Residue-level notes on a nanobody against a DeoR family transcriptional regulator from Parabacteroides

Near the end of the target chain, an isoleucine sits between a leucine and a threonine, and its greasy side chain faces the binder. It belongs to a DeoR family transcriptional regulator from Parabacteroides, a class of DNA-binding proteins; the chain shown may be one domain of it.

Target sequence: MSESMTETKLTERQMKMLNLIKELPTITAKKMSETLSVSQRTVERDLSTLKNKGVLMREGKDNDGLWQILITMG

Starting nanobody sequence: QVQLVESGGGLVRPGGSLRLSCAASGSTSGIDSMGWYRQAPGKQRELVARIITPDRIVYADSVKGRFTISRDNAKNAVYLQMNSLKPEDTAVYYCNAFTYDGTVTVYWGQGTQVTVSS

Modelled complex:
């Protein structure tokens, strides 16, 4: 926890991930990594970051759940 | 910029109630969604409740039926009514807001302590 981190912007890649999830809530980390041309580990780290920032949550079990976006984006 | 200020935390006995308030100030016209998170010692911060739209409200399973989130858009404020409090609800409660203007910016308050103890 850092009290100096009261404001953070999402990165371009994180925004692209949110748009992919918005289009297909069942999308896998593997498919996102292929689409974004980054490692699956990078996508999974970004998913964890998005969850920690409160933008994203997993509905259901972590290994079988769906992604739920917690912002309207417009 | 947006600043979030929480209030209403405190010490309460099991079964008691508290009402948390969070006011947003600054450049509030872009605020999209608001919610509450909490972090207990040694644990990760977790979602408690979020109002995404008036018709789309999310609660953590552990608080469903006991906590109620509400929002006053005119005041850019969000509230958390906490009833039937349990020791496991003890945590620092953080207000959270998102703004959207081509990208998402995430804002956190400084937190308010809630302690449920005999």
């Amino acid at each position: 926890m850092s009290e100096s981190m009261t404001e953070t912007k999402l990165t371009e890649r994180q925004m692209k991930m949110l748009n992919l999830i918005k289009e297909l809530p069942t999308i896998t980390a593997k498919k996102m990594s292929e689409t974004l041309s980054v490692s699956q580990r990078t996508v999974e780290r970004d998913l964890s970051t998005l969850k920690n920032k409160g933008v994203l949550m997993r509905e259901g079990k972590d290994n079988d759940g769906l992604w739920q976006i917690l912002i309207t984006m417009g | 910029q947006v600043q979030l200020v929480e209030s209403g935390g405190g010490l309460v006995r099991p079964g008691g109630s508290l009402r948390l308030s969070c006011a947003a100030s600054g450049s509030t016209s872009g605020i999209d969604s608001m919610g509450w998170y909490r972090q207990a010692p040694g644990k990760q911060r977790e979602l408690v409740a979020r109002i995404i739209t008036p018709d789309r409200i999310v609660y953590a399973d552990s608080v469903k039926g006991r906590f109620t989130i509400s929002r006053d858009n005119a005041k850019n404020a969000v509230y958390l009514q906490m009833n039937s409090l349990k020791p496991e609800d003890t945590a620092v409660y953080y207000c959270n807001a998102f703004t959207y203007d081509g990208t998402v910016t995430v804002y956190w308050g400084q937190g308010t302590q809630v302690t449920v103890s005999s």

Numbering runs sequentially along each chain. The isoleucine is target Ile71. Around it lie target Leu70, Val55, Gly54 and Met73, with target Leu10 and Met15 on one side and the more polar target Glu7, Thr8 and Lys53 on another. In the starting design, binder Phe98 in CDR3 rests on Gly54, Val55, Leu70 and Ile71, while the backbones of binder Val104 and Val106 pair with those of target Leu10 and Thr8. CDR1 and CDR2 cover the stretch from Ile69 to Met73. Every structure and every outcome below comes from computation, not from experiment, so whether any of these designs really binds is unknown. Each variant is compared with the best design so far.

The first variant carries D32L in CDR1. Asp32 lies against target Ile71 and Thr72 and hydrogen-bonds to Thr72 and to the backbones of Thr72 and Met73. The mutation is predicted to be strongly deleterious, and the starting design stands. The model finds no reliable placement for Leu32, perhaps because leucine brings no charged or polar group to this edge.

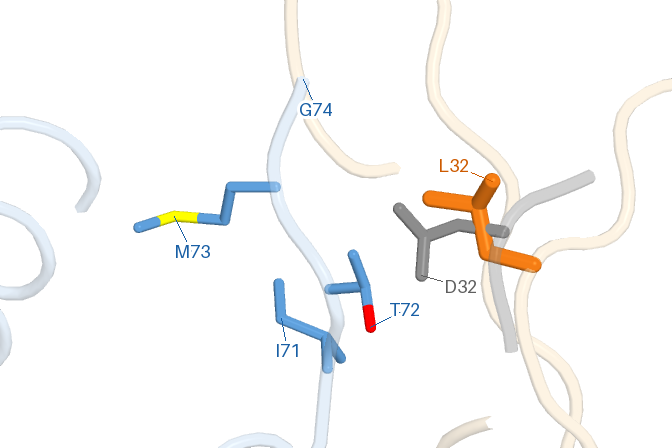
Close-up of D32L, with the old side chain in gray, the new one in orange and target residues Ile71, Thr72, Met73 and Gly74 in blue. Here and below, any dashes link polar atoms that lie close in one sampled model; the discussion ignores those that don't recur across predictions.

The next variant combines N96Q and Y100F, both in CDR3. Asn96 only grazes target Lys53, while Tyr100 lies against target Met73 and Gly74. Together the mutations are predicted to be neutral, and neither is kept. Gln96 now hydrogen-bonds to the backbone of Lys53, Phe100 keeps both of its predecessor's contacts, and binder Trp108 loses Lys53. The likely reason for so little change is that phenylalanine preserves the aromatic ring.

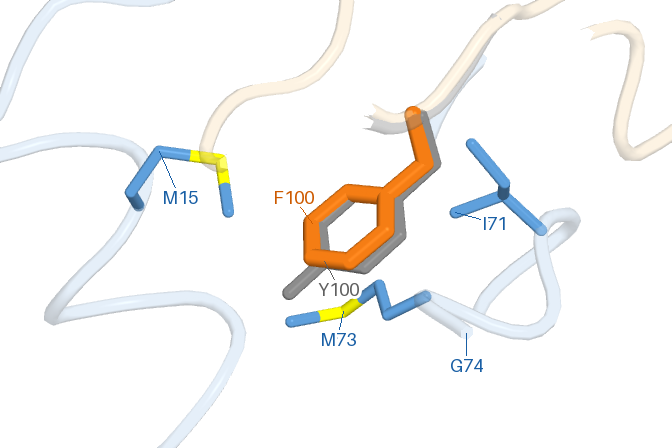
Close-up of Y100F beside target residues Met15, Ile71, Met73 and Gly74.

F98L is tried alone. Phe98 covers target Gly54, Val55, Leu70 and Ile71. The variant is superior by the score, and Leu98 is carried forward. It gives up Gly54 but holds the other three residues; a smaller, aliphatic side chain may simply suit this patch better than a bulky ring.

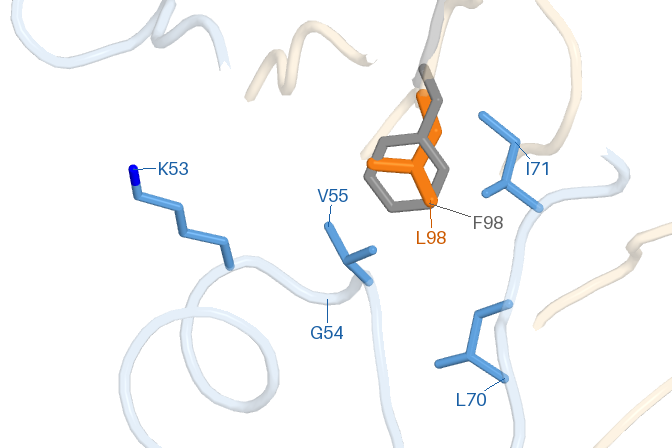
Close-up of F98L beside target residues Lys53, Gly54, Val55, Leu70 and Ile71.

Y100L and V106T are then made together. Tyr100 now touches target Met73, and Val106 rests on target Lys53 while its backbone pairs with Thr8. Predicted affinity falls steeply, and both mutations are dropped. Leu100 has only marginal contact with Ile71 and Met73. Thr106 gains a side-chain hydrogen bond to the backbone of Lys53 but loses the backbone pairing with Thr8, and Asp32 loses its bond to Met73. Losing the aromatic ring at position 100 may contribute, though the pair cannot be separated.

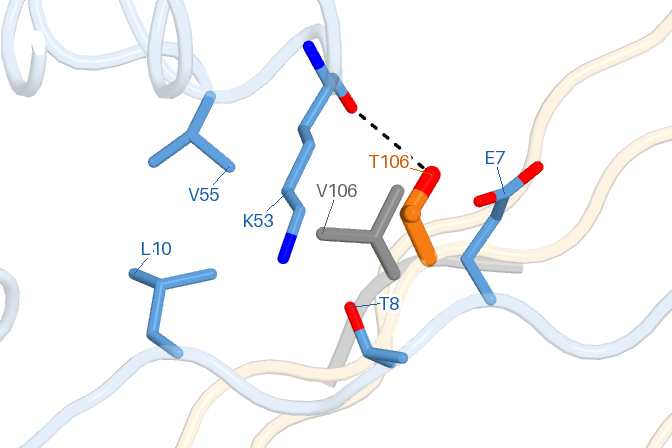
Close-up of V106T beside target residues Glu7, Thr8, Leu10, Lys53 and Val55.

V104I changes a CDR3 residue whose backbone pairs with target Leu10 and whose side chain meets Leu10, Met15 and Ile71. The predicted effect is close to nil, and Val104 stays. Ile104 keeps all of this and also reaches Val55 and Met73, but Leu98 loses Leu70, so the extra greasy contact may be offset.

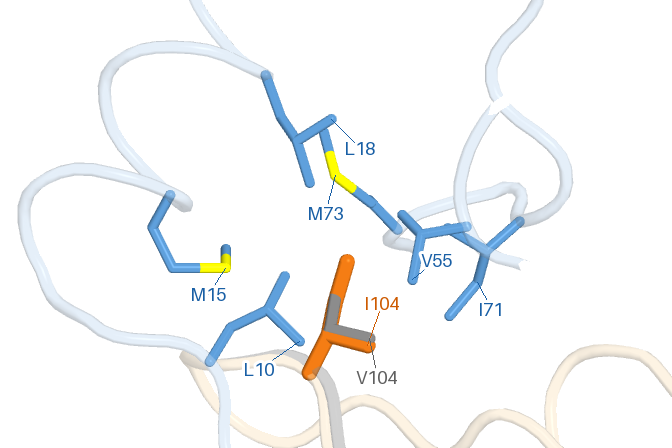
Close-up of V104I beside target residues Leu10, Met15, Leu18, Val55, Ile71 and Met73.

Another CDR3 pair is T103H with Y107Q. Thr103 lies against target Met15; Tyr107 touches target Glu7 and hydrogen-bonds to it. This variant ranks level with the best design so far, which is left unchanged. His103 adds Lys9 and a hydrogen bond to the backbone of Leu10, and Gln107 stays on Glu7 but bonds to its backbone instead. Thr105 loses Lys9, and Trp108 loses its backbone pairing with Thr6. The polar replacements probably trade one set of contacts for another.

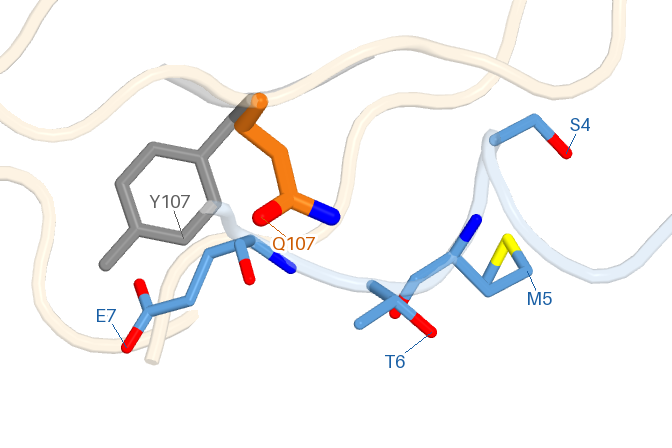
Close-up of Y107Q beside target residues Ser4, Met5, Thr6 and Glu7.

Y100T and Y107F come next, again as a pair. Tyr100 contacts target Met73, and Tyr107 both touches and hydrogen-bonds to target Glu7. The variant ranks far worse and is rejected. Thr100 hardly meets Ile71, and Phe107 keeps its contact with Glu7 but not the hydrogen bond. Thr103 gains a bond to the backbone of Leu10, while Asp32 loses Met73. Threonine's small size may leave position 100 underfilled, though Y107F could share the blame.

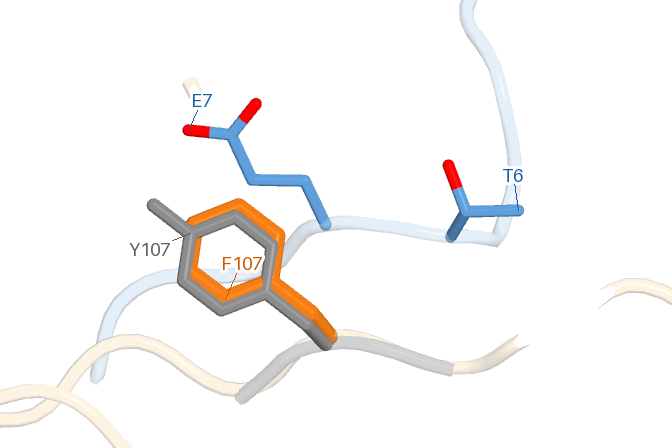
Close-up of Y107F beside target residues Thr6 and Glu7.

R50Q in CDR2 is paired with L98F, which restores the starting phenylalanine. Arg50 lies along target Leu70, and Leu98 covers Val55, Leu70 and Ile71. By the score the pair is inferior, and Arg50 and Leu98 remain. Gln50 has little hold on Leu70, and Phe98 regains Gly54 but misses Leu70, while Tyr100 picks up Gly74. Weaker cover of greasy Leu70 is a plausible cause.

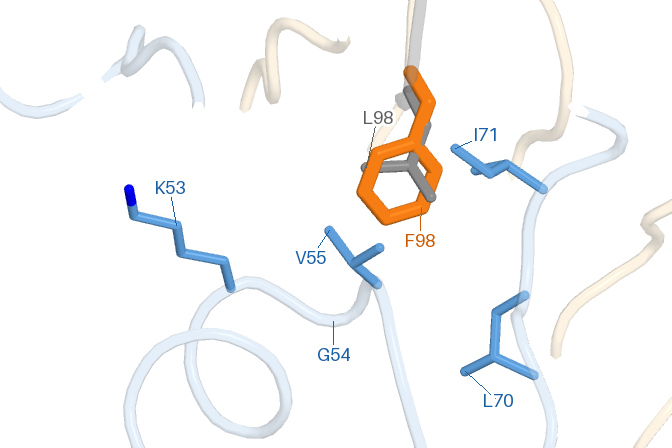
Close-up of L98F beside target residues Lys53, Gly54, Val55, Leu70 and Ile71.

S33Y in CDR1 and I52W in CDR2 enlarge two neighbors at once. The Ser33 side chain hydrogen-bonds to the backbone of target Leu70, and Ile52 rests on Leu70 and Ile71. The predicted effect is strongly negative, and neither is kept. No dependable placement emerges for either new residue; two large aromatic side chains may be too bulky here.

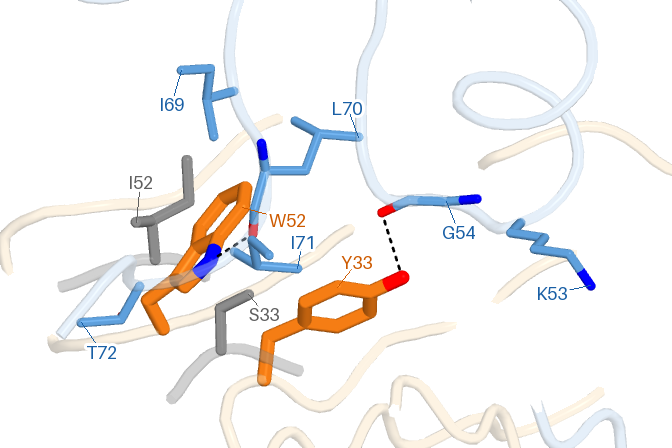
Close-up of I52W and S33Y beside target residues Lys53, Gly54, Ile69, Leu70, Ile71 and Thr72.

L98F returns, now with G102Y. Leu98 contacts target Val55, Leu70 and Ile71, whereas Gly102 merely brushes Met15. Predicted affinity drops by a wide margin, so both are discarded. Phe98 covers all three residues plus Gly54, and Tyr102 makes no more of Met15 than glycine did. Thr103 gains a bond to the backbone of Leu10 and Thr105 one to Lys9, while Asp32 loses Met73. These contacts do not explain so large a fall.

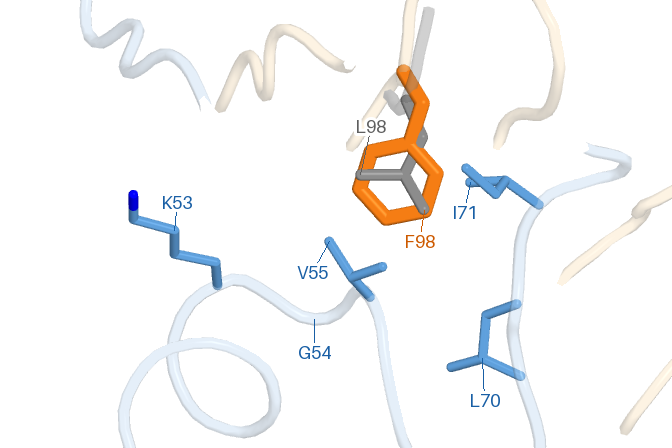
Close-up of L98F beside target residues Lys53, Gly54, Val55, Leu70 and Ile71.

S33T is joined by N96L. Ser33 bonds to the backbone of target Leu70, and Asn96, in the best design so far, bonds to the backbone of Lys53. The variant ranks worse, and neither mutation survives. Thr33 keeps its bond, but Leu96 finds no lasting partner, and the whole binder shifts. Arg50 gains bonds to the backbones of Gly54 and Leu70, and Ile52 meets Thr72; Asp32 loses Met73, Tyr37 loses Gly54 and Leu98 loses Val55. Leucine's inability to hydrogen-bond through its side chain may matter at position 96.

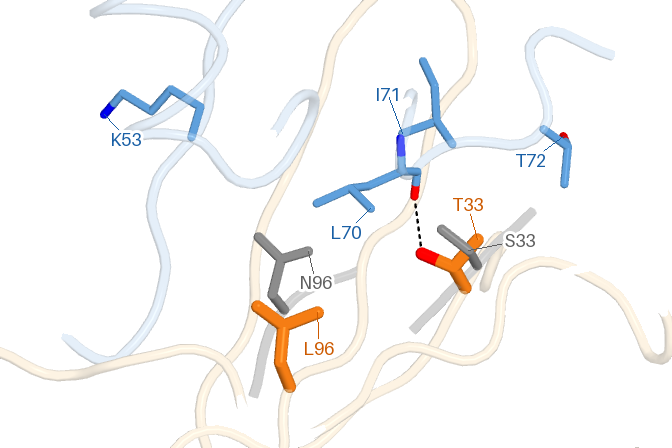
Close-up of S33T and N96L beside target residues Lys53, Leu70, Ile71 and Thr72.

L98W and Y107T alter both ends of the CDR3 contact. Leu98 covers target Val55, Leu70 and Ile71, and Tyr107 touches and hydrogen-bonds to Glu7. Together they are predicted to be severely deleterious, and the best design so far holds. Neither new side chain is placed with any certainty; tryptophan may be too large for the space leucine fills.

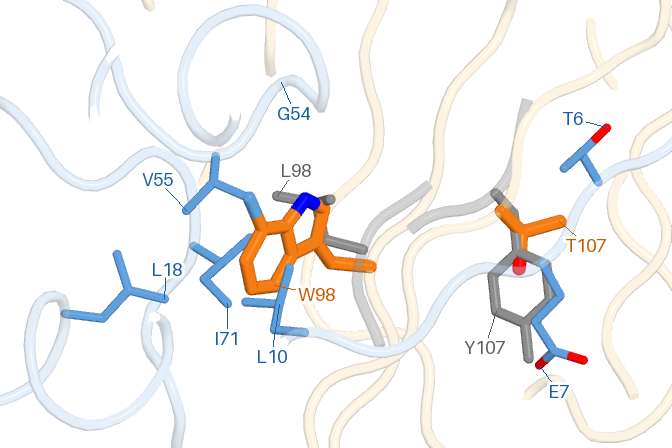
Close-up of L98W and Y107T beside target residues Thr6, Glu7, Leu10, Leu18, Gly54, Val55 and Ile71.

T105S and V106S trim two adjacent CDR3 residues. Thr105 lies against target Glu7 and Lys9; Val106 rests on Lys53 and pairs through its backbone with Thr8. The pair is predicted to be beneficial, and both serines are carried forward. Ser106 keeps those contacts and adds a side-chain hydrogen bond to the backbone of Lys53, while Ser105 only skims Thr8 and Lys9. Leu98 gains Gly54, Val104 gains Met73, and Tyr107 moves from Glu7 to Thr8; Trp108 loses its pairing with Thr6. The new hydroxyl at 106 is a likely contributor, but the two serines are not tested apart.

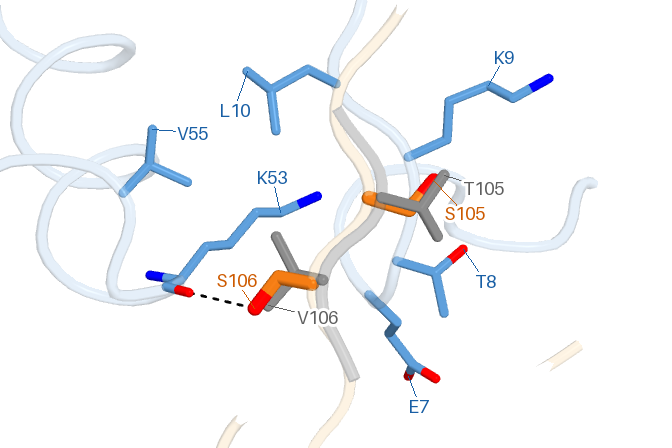
Close-up of V106S and T105S beside target residues Glu7, Thr8, Lys9, Leu10, Lys53 and Val55.

S33W and V104L follow. Ser33 bonds to the backbone of target Leu70; Val104 pairs with Leu10 and touches Leu10, Met15, Ile71 and Met73. The variant is far inferior by the score, and both are dropped. The binder shifts: Trp33 engages Gly54 and Leu70, and Leu104 pairs with Thr8 instead, touching Thr8, Lys53 and Val55. Tyr100 gains Leu10 and Ile71, and Thr103 gains Glu7, but Asp32 loses Thr72 and the Met73 bond, and Leu47 loses Met57. Tryptophan's bulk may force the shift.

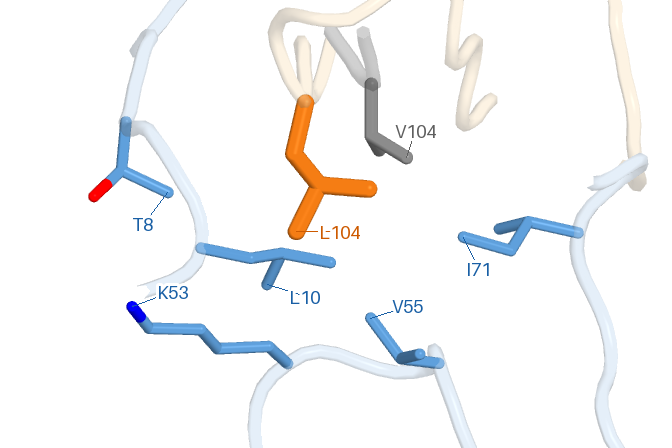
Close-up of V104L, with the old binder laid onto the new pose, beside target residues Thr8, Leu10, Lys53, Val55 and Ile71.

L98Q stands alone. Leu98 now covers target Gly54, Val55 and Ile71. Predicted affinity falls heavily, and leucine stays. Gln98 holds Ile71 and hydrogen-bonds to Thr72, side chain and backbone, but abandons Gly54 and Val55. Asp32 loses Ile71 and its bonds to the backbones of Thr72 and Met73, outweighing gains by Leu47, Arg50 and Tyr100. A polar side chain probably suits this greasy patch poorly.

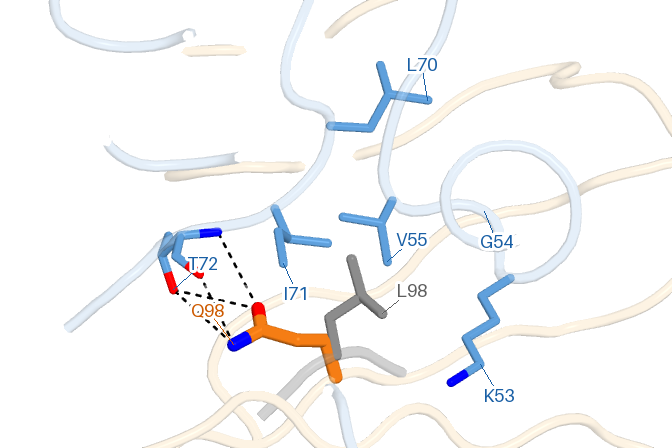
Close-up of L98Q beside target residues Lys53, Gly54, Val55, Leu70, Ile71 and Thr72.

D32K is combined with V104I. Asp32 contacts target Ile71 and Thr72 and hydrogen-bonds to Thr72 and the backbones of Thr72 and Met73; Val104 pairs with Leu10 and touches Leu10, Met15, Ile71 and Met73. The variant ranks better, and both mutations are carried forward. Lys32 keeps only Ile71, Ile104 adds Val55, and Ser33 now meets Ile71. Isoleucine's larger greasy surface may help, but the contacts do not show why losing aspartate's bonds is tolerated.

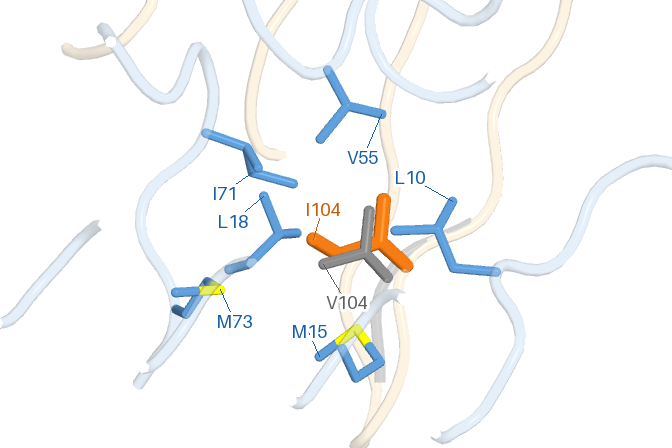
Close-up of V104I beside target residues Leu10, Met15, Leu18, Val55, Ile71 and Met73.

R56H in CDR2 is made with Y107N in CDR3. The Arg56 side chain bonds to the backbone of target Ile69, and Tyr107 rests on Thr8. The predicted effect is strongly negative, and both are rejected. Neither replacement settles into a trustworthy position; both are smaller, which may cost reach.

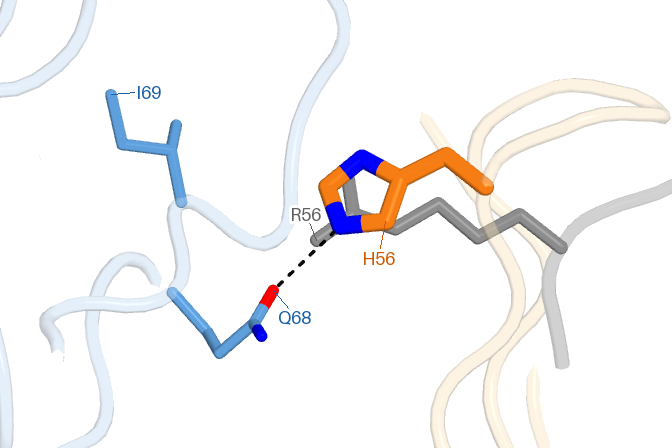
Close-up of R56H beside target residues Gln68 and Ile69.

S105T and S106A revisit the two serines. Ser105 touches target Thr8; Ser106 pairs with Thr8, rests on Lys53 and bonds to its backbone. The pair is inferior by the score, and the serines stay. Thr105 returns to Glu7 and Lys9, and Ala106 keeps everything but the side-chain bond. Asn96 gains a bond to Lys53, Trp108 regains Thr6, and Tyr107 swaps Thr8 for Glu7, while Leu98 loses Leu70. Alanine's missing hydroxyl is a plausible cause.

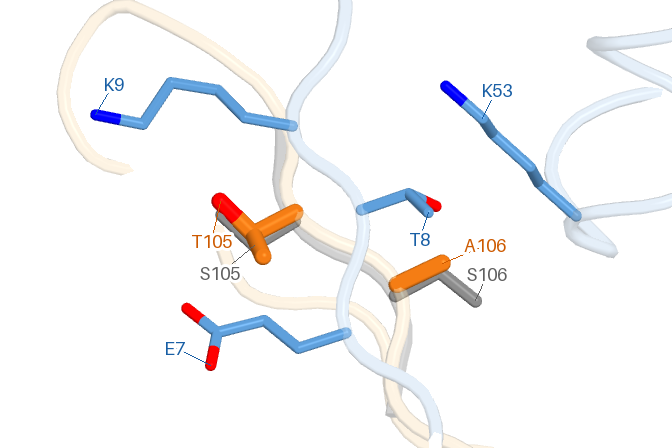
Close-up of S106A and S105T beside target residues Glu7, Thr8, Lys9 and Lys53.

The overall best is therefore the design carrying D32K, F98L, V104I, T105S and V106S, which ranks far better than the start.

Final nanobody sequence: QVQLVESGGGLVRPGGSLRLSCAASGSTSGIKSMGWYRQAPGKQRELVARIITPDRIVYADSVKGRFTISRDNAKNAVYLQMNSLKPEDTAVYYCNALTYDGTISSYWGQGTQVTVSS

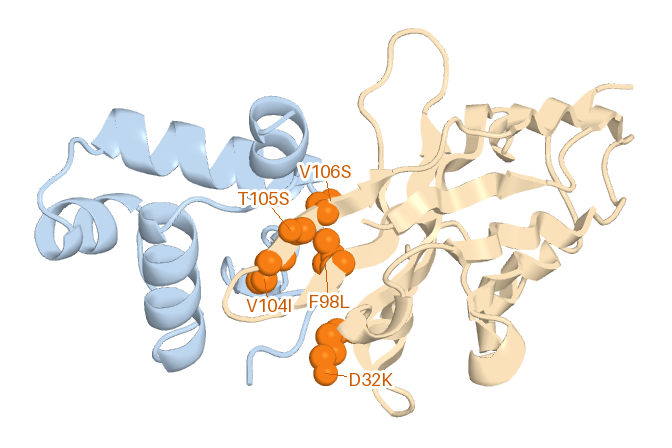
The whole final complex, with the target in pale blue, the binder in pale orange and the side chains that differ from the start as orange spheres.

For this target, the predictions favor a greasy center with a polar rim. Binder position 98 carries the center and wants leucine: phenylalanine is inferior in the direct comparison, glutamine fails alone, and tryptophan fails in company. Position 104 wants valine or isoleucine, lying among target Leu10, Met15 and Ile71; leucine appears only in a failed pair. Position 100 seems to want an aromatic ring on Met73, since phenylalanine is tolerated while leucine and threonine occur only in much poorer pairs.

At the rim, position 106 favors serine, which reaches the backbone of Lys53 while its own backbone pairs with Thr8, though it was always changed alongside another residue. Position 32 accepts aspartate or lysine but not leucine. Keeping Ser33, Arg50, Ile52 and Arg56 against the stretch from Ile69 to Ile71 looks prudent, although their replacements were tested only in pairs. Position 107 tolerates glutamine; its other replacements all sit in failed pairs. What to avoid is polarity or excess bulk at 98 and, more tentatively, large aromatics at 33.